# Side-chain replacements in a minibinder for a Bacillales glycosyltransferase

The starting design is an 84-residue minibinder against a family 2 glycosyltransferase from Bacillales, of which the sequence below may be one domain. All structures and binding changes here are computed from modelled interfaces, not measured.

Target sequence: MKVSVITAVFNGEAYIQEAIDSILGQTYTDLEYIIVNDGSTDKTREILDRIQDPRVKVIHLPENQGAARCMNLAASHATGEWIAVQDADDISLPRRLELQVEHIRKNPKLVLVGSKIDCISGDEGGN

Starting design: MILYLFGLEVDDDKKKLKLYIDDDDDKKKLSENFKFNILIPKNFDDDDEFDFSKIMRKIKELASKESKSTRILIQEMIDYYLNQ

Predicted complex (target, then binder):
Amino acid sequence: MKVSVITAVFNGEAYIQEAIDSILGQTYTDLEYIIVNDGSTDKTREILDRIQDPRVKVIHLPENQGAARCMNLAASHATGEWIAVQDADDISLPRRLELQVEHIRKNPKLVLVGSKIDCISGDEGGN
Amino acid sequence: MILYLFGLEVDDDKKKLKLYIDDDDDKKKLSENFKFNILIPKNFDDDDEFDFSKIMRKIKELASKESKSTRILIQEMIDYYLNQ
């Protein structure tokens, strides 16, 4: 089952690399990753242009359109049955997609699968 | 860090959501700092193109008929994505 991961990013130079690494390092490998650069003015474009993974598609917008429109644009390029939302400033746990896909396979009536992650430890992003 | 896996189901008529939580031991913990990461079917609305805001509003409407705990979780998720 192919999963399409989407990220909208605006001025994400401080955090986008770790978010990308967390998706490309997932234990579930049957994925595509569509990233929309929402007209960033920092080093975000340079970071995105260095990605060497063939599963990644980057779309650069000339000016900011807002997160919702960027997510819809990314989804319009998606070929997977399920869209996984990845915040640009978040780090997904290594088994996130594996576990979420397992739930989808067990429960064919699902229309949403999610994780709520408690950030009490002060460890930002990813869990 | 504590992870809740959850899922939303619709009945055959798409009139009701049912909350599924995979790890019951952690559902009692309240957190002031949390994050969400979700998967949505690309064809959530069979005839419409993917529209994230529209999908969130439809999920909220379906959740309005559910338990208080389900409504709270869904509203937290929607606020996380649309108010940030």

The binder's first and third strands make backbone hydrogen bonds along target residues 111–119, and the third also pairs with target I83 and V85. The binder's last helix reaches target D87 and K116.

Replacements always refer to the binder. Each design is compared with the parent sequence, the best one so far.

## 1. P41K + F52L

Binder P41 rests on target W82 and V111, while F52 touches target M71 and N72.

The pair is predicted to be beneficial and enters the parent sequence. K41 keeps proline's contacts, adding a salt bridge to target E81 and a backbone hydrogen bond to V111. L52 only grazes target N72. Lysine supplies the charge and backbone NH that proline lacks, a plausible but unisolated source of the gain.

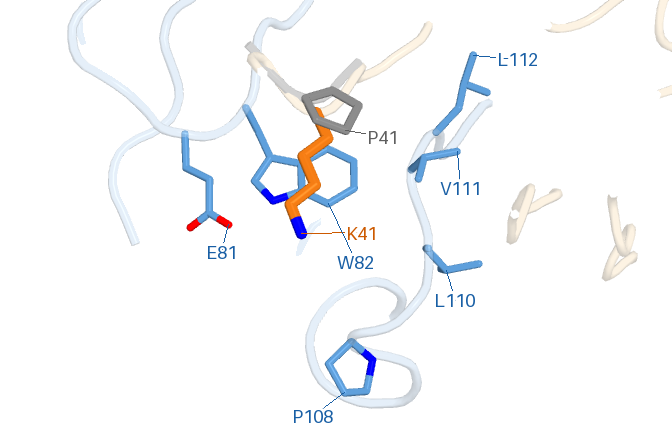
P41K near target E81, W82 and V111, with the old side chain gray, the new one orange and target residues blue. The close-ups each come from a single predicted structure, whose polar contacts are dashed; a bond that most other predictions lack is treated as absent in the text.

## 2. L3A + N37I + F50R

Binder L3 touches target I117, N37 lies against target R96, and F50 covers target A75 and I83.

Together these are expected to hurt badly. A3 makes little contact, I37 loses the hydrogen bond to target Q100, and R50 moves to target S76. Lost hydrophobic packing and lost hydrogen bonding may both contribute.

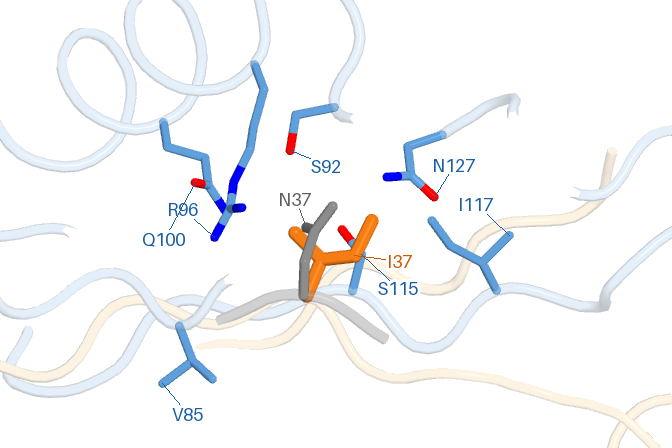
N37I among target R96, Q100, S115 and I117.

## 3. L3M + Y4E

Binder L3 contacts target I117, and Y4 meets target K116 through both packing and a backbone bond.

The predicted effect is deleterious. M3 adds contact with target S115, but E4 keeps only the backbone bond and forms no salt bridge. Losing the ring against the lysine may be the cost.

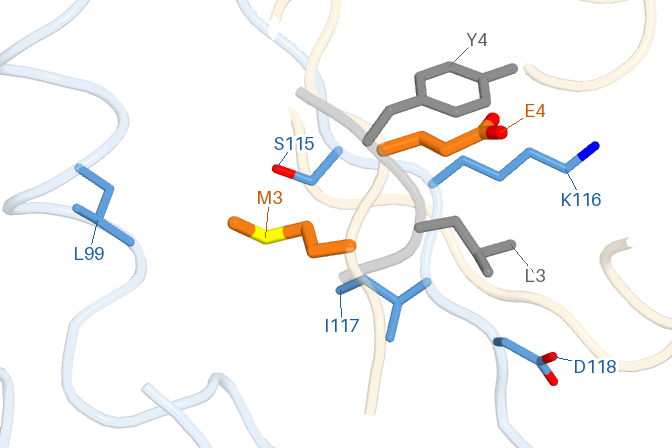
L3M + Y4E beside target S115, K116 and I117.

## 4. L30N + I38Y + M77Y

Binder L30 grazes target D118, I38 sits against target V85, and M77 leans on target L112.

This design is expected to hurt binding. Y38 gains target L112 and G114, while Y77 leaves L112 and N30 finds no lasting partner. Binder Y4 also loses target K116, so the added bulk may disturb the first strand.

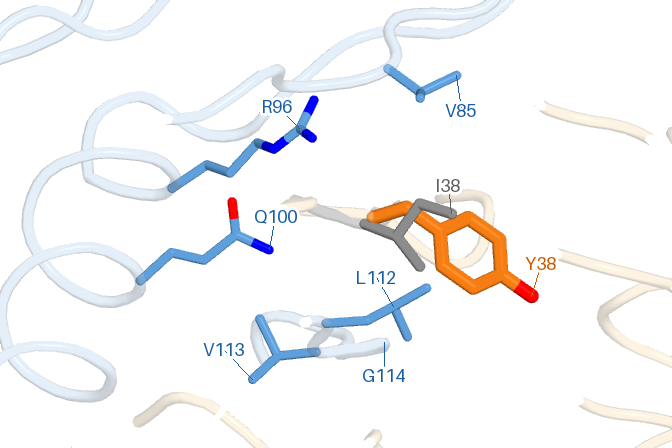
I38Y near target V85, L112 and G114.

## 5. N37D + I59R + Y81I

Binder N37 lies against target R96, I59 brushes target L112, and Y81 contacts target V85.

The combination is predicted to be strongly deleterious. R59 gains a salt bridge to target D87, but D37 brings negative charge close to target D90, and I81 loses V85. Repulsion and lost packing could outweigh the new bridge.

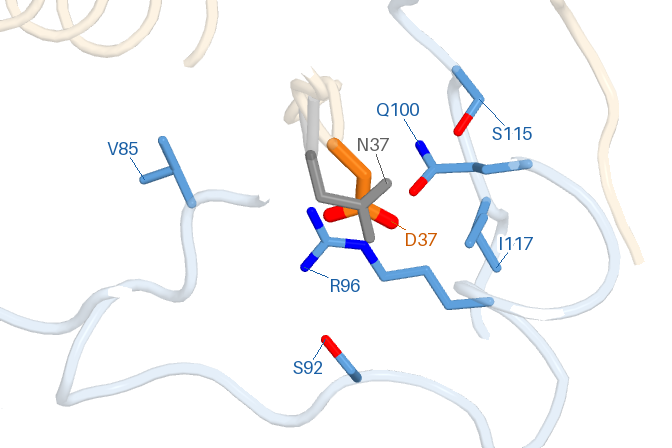
N37D among target R96, Q100 and S115.

## 6. Y4V + Y20D + D51R

Binder Y4 contacts target K116, Y20 now rests on target L110, and D51 skims target N72.

The prediction is neutral, and the parent sequence stays. V4 keeps only its backbone bond, D20 hydrogen-bonds to target H103, and R51 has no stable contact. Gains and losses may cancel, or these side chains may matter little.

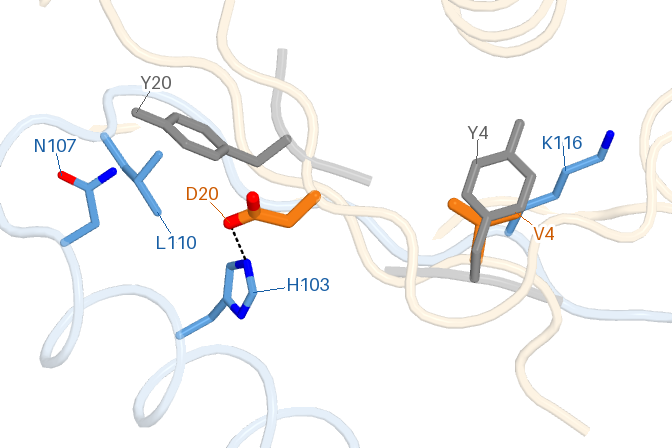
Y4V + Y20D with target H103, L110 and K116.

## 7. K35F + D51V + Y80W

Binder K35 forms a salt bridge with target D90, D51 lies just within reach of target N72, and Y80 hydrogen-bonds to target D87.

A large loss of binding is predicted, and the model cannot place the binder reliably. Removing the charge and hydroxyl that serve these target aspartates is a possible cause.

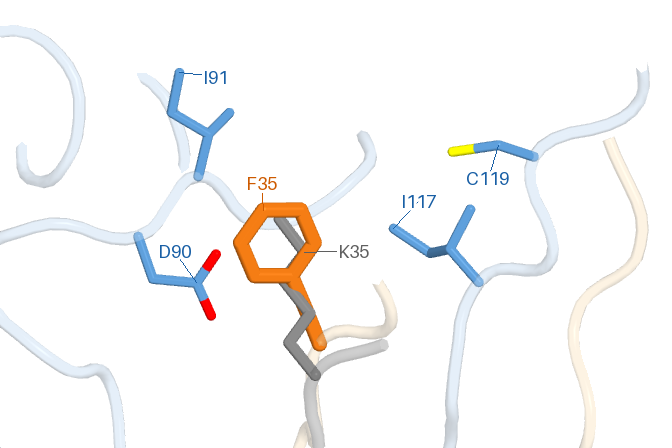
K35F near target D90, I117 and C119.

## 8. N37H + I38G

Binder N37 touches target R96, and its neighbor I38 nestles against target V85.

These replacements are expected to hurt severely. H37 gains a hydrogen bond to target D90, while G38 keeps its backbone bonds but loses the packing. Glycine probably leaves a gap and loosens the strand.

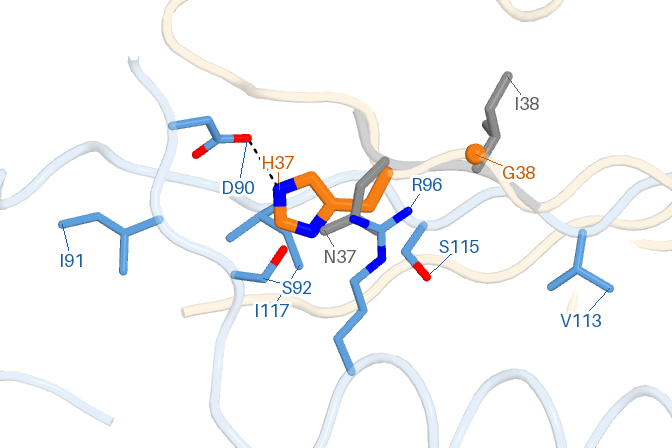
N37H + I38G near target D90, R96 and S115.

## 9. L8F + L30M + K41L

Binder L8 contacts target L112, L30 brushes target D118, and K41 pairs with target E81.

The set is predicted to be deleterious. F8 reproduces leucine's contacts, and M30 makes none that persist. L41 retains the packing and backbone bond but loses the salt bridge, suggesting that charge is useful here.

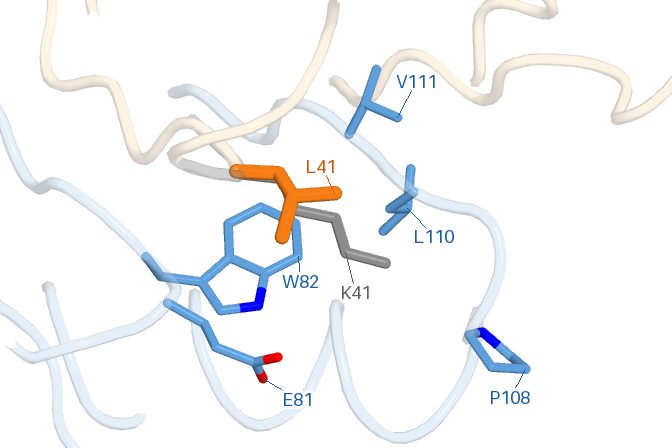
K41L beside target E81, W82 and V111.

## 10. Y20L + L39R + E76M

Binder Y20 touches target L110, L39 sits among target W82, I83, A84, Q100 and I104, and E76 forms a salt bridge with target K116.

The design is expected to hurt greatly, and its position on the target is uncertain. Arginine probably suits the largely hydrophobic site poorly, and methionine cannot replace the salt bridge.

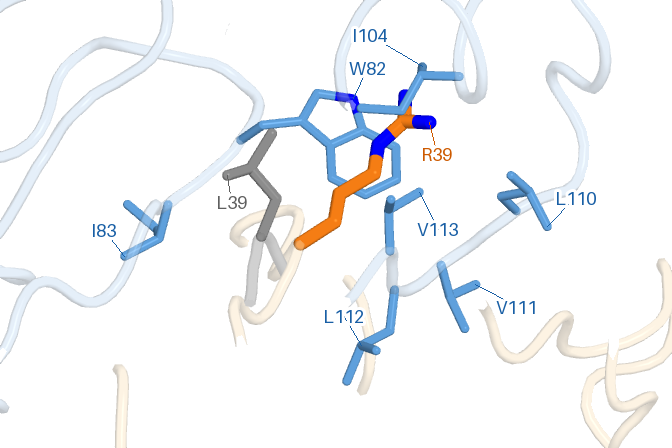
L39R laid onto the parent's pose, near target W82, I83 and I104.

## 11. L39P + K41A + F44M

Binder L39 makes a backbone bond with target V113, K41 bridges to target E81, and F44 touches target V111.

The predicted outcome is strongly deleterious, with no dependable model of the complex. Proline lacks a backbone NH and probably disrupts strand pairing, while alanine removes the charge facing target E81.

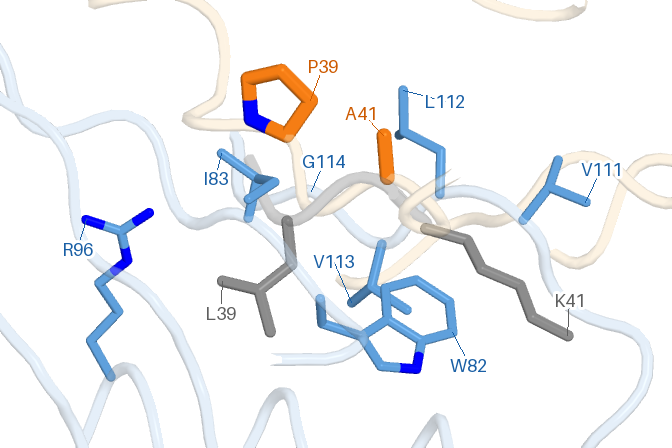
L39P + K41A laid onto the parent's pose, near target W82, V111 and V113.

## 12. L3M + F6H + D51K

Binder L3 touches target I117, F6 covers target G114 and S115, and D51 grazes target N72.

These are expected to hurt substantially. H6 turns to target H103 and loses the backbone bond to G114, while M3 and K51 hardly engage. Binder Y4 and L5 also lose contacts, suggesting that a polar ring at position 6 unseats the strand.

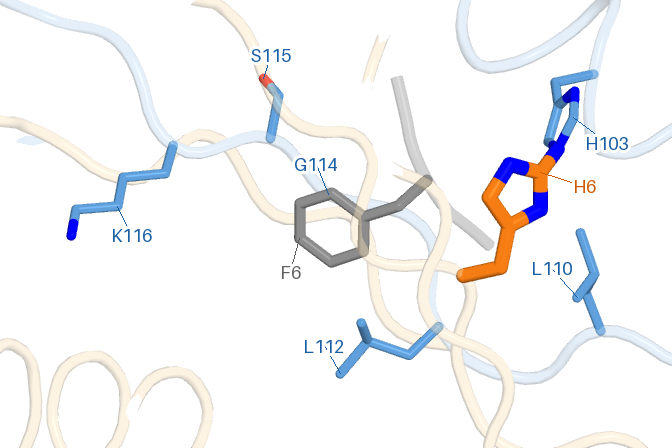
F6H near target H103, G114 and S115.

## 13. L3E + K42M

Binder L3 contacts target I117, and K42 hydrogen-bonds to the backbone of target A78.

This pair is predicted to be deleterious. E3 gives up I117 and approaches the like charge of target D118. M42 still touches target E81 and I83 but loses the A78 bond. Either could account for the decline.

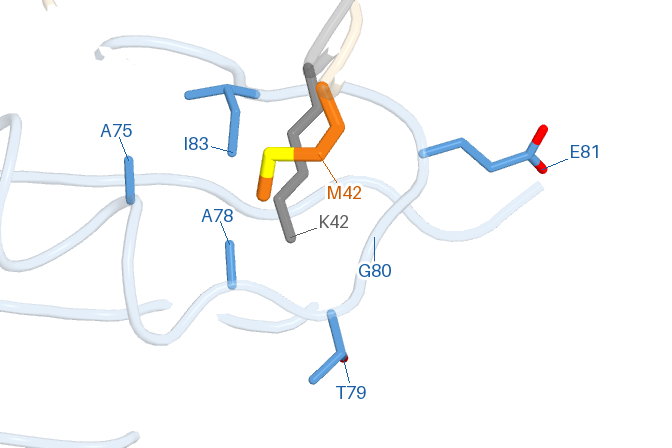
K42M beside target A78, E81 and I83.

## 14. L8I + K28I + N37Q

Binder L8 touches target L112, K28 has no regular partner, and N37 lies against target R96.

The replacements are expected to help and are carried forward. I8 and I28 leave their contacts unchanged. Q37 adds hydrogen bonds to target D90 and the I91 backbone, plus packing against I117. Glutamine's longer, uncharged amide is the likeliest contributor, though it is not tested alone.

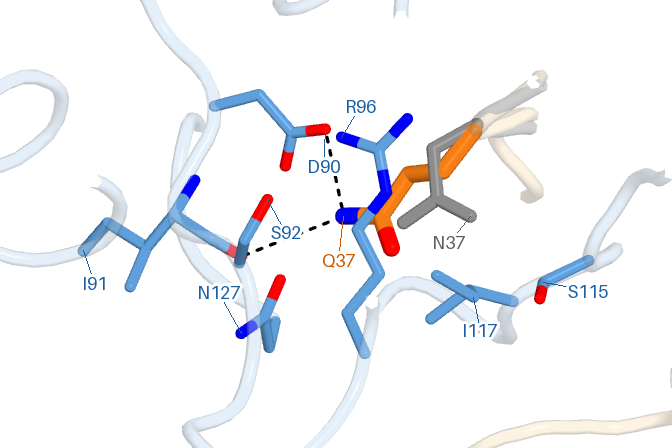
N37Q among target D90, I91, R96 and I117.

## 15. F6L + F34Q

Binder F6 covers target G114 and S115, and F34 lies along target K116.

The design is predicted to be strongly deleterious. Q34 adds a hydrogen bond to target K116, but L6 loses S115, and binder L3 and K35 lose their packing against target I117. As with histidine, the result suggests that phenylalanine fits best over this glycine.

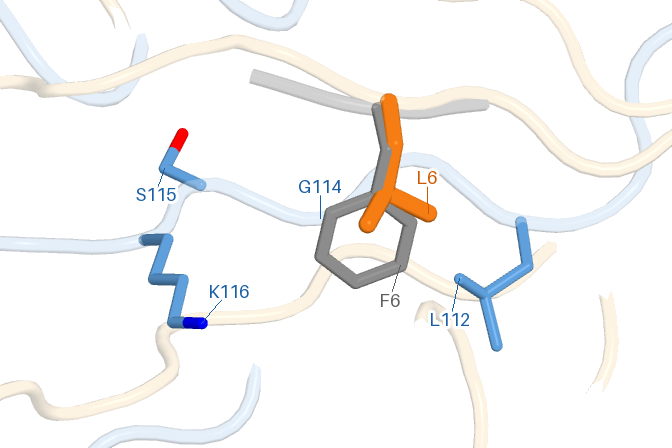
F6L near target G114 and S115.

## 16. Q37Y + F44W

Binder Q37 hydrogen-bonds to target D90 and I91, while F44 rests on target V111.

The larger side chains are expected to hurt. W44 keeps the same partner. Y37 spreads onto target S92 and L93 but loses the D90 bond, and binder L3 loses target K116. Extra surface contact apparently does not compensate.

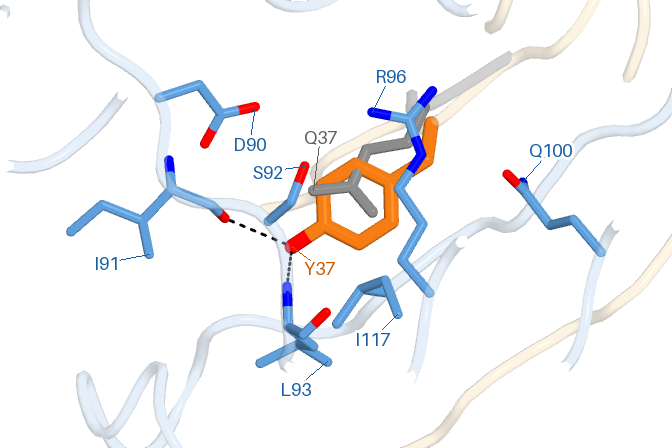
Q37Y among target D90, I91, L93 and R96.

## 17. I2K + L3M + S31I

Binder I2 touches target L93, L3 lies along target K116, I117 and D118, and S31 hydrogen-bonds to target D118.

The combination is predicted to be beneficial and becomes the parent sequence. K2 makes a backbone bond with target D118, and M3 settles among target L93, R96, L99, S115 and I117. Binder I31 and I28 both engage target K116. L3M also appears in designs 3 and 12, which fare worse, so any benefit from it probably depends on its neighbors.

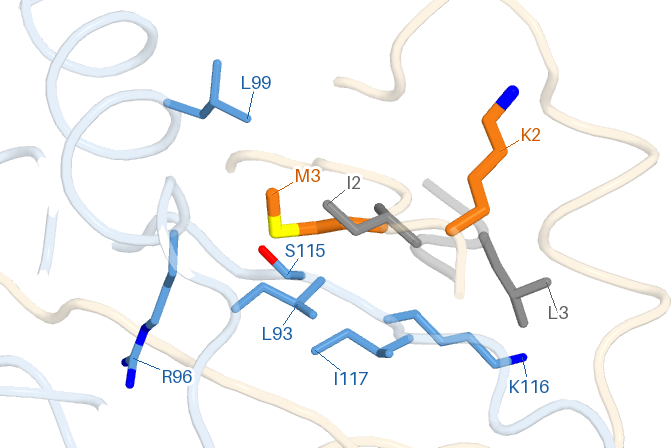
L3M + I2K near target L93, R96, L99 and I117, with the old binder laid onto the new pose.

## 18. D22E + E32K

Binder D22 brushes target H103, and E32 has no consistent contact.

The pair is predicted to be neutral and is not kept. E22 lies more fully against target H103, while K32 remains unengaged. Both positions seem peripheral.

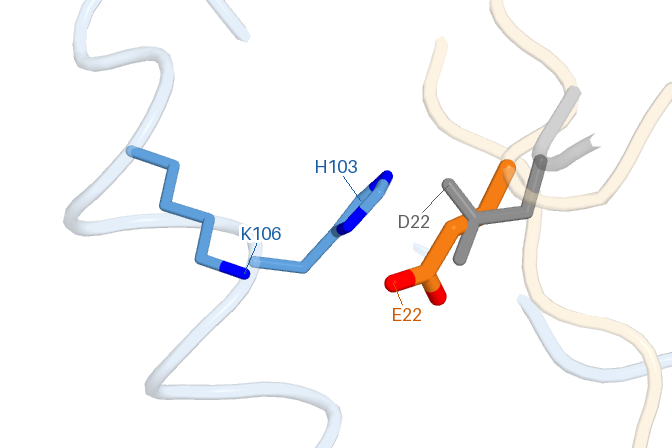
D22E beside target H103 and K106.

## The resulting design

Design 17 is the best overall, carrying I2K + L3M + L8I + K28I + S31I + N37Q + P41K + F52L. Its modelled interface is confident, and it is predicted to bind far better than the starting design.

Final sequence: MKMYLFGIEVDDDKKKLKLYIDDDDDKIKLIENFKFQILIKKNFDDDDEFDLSKIMRKIKELASKESKSTRILIQEMIDYYLNQ

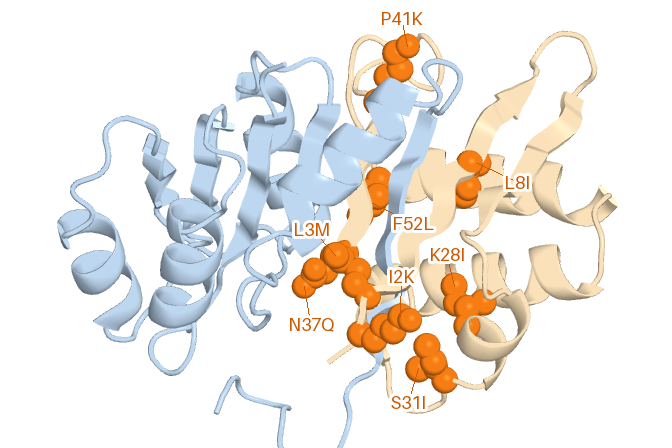
The final complex, with the target pale blue, the binder pale orange and side chains that differ from the start as orange spheres.

## What this target wants

The predictions favor intact backbone pairing through the binder's first and third strands, supported by hydrophobic side chains. These include F6 over target G114, I38 against target V85, and L39 beside target W82 and A84. Methionine at position 3 can reach target L93 and L99 in a suitable context.

Among polar contacts, they favor lysine at 41 for target E81, lysine at 35 and glutamine at 37 for target D90, and lysine at 42 for the target A78 backbone. The favored designs also retain binder E76 against target K116 and Y80 against target D87.

They disfavor acidic residues at 3 or 37, histidine or leucine at 6, glycine or tyrosine at 38, and proline or arginine at 39. Every design combines replacements, so these individual preferences remain inferences.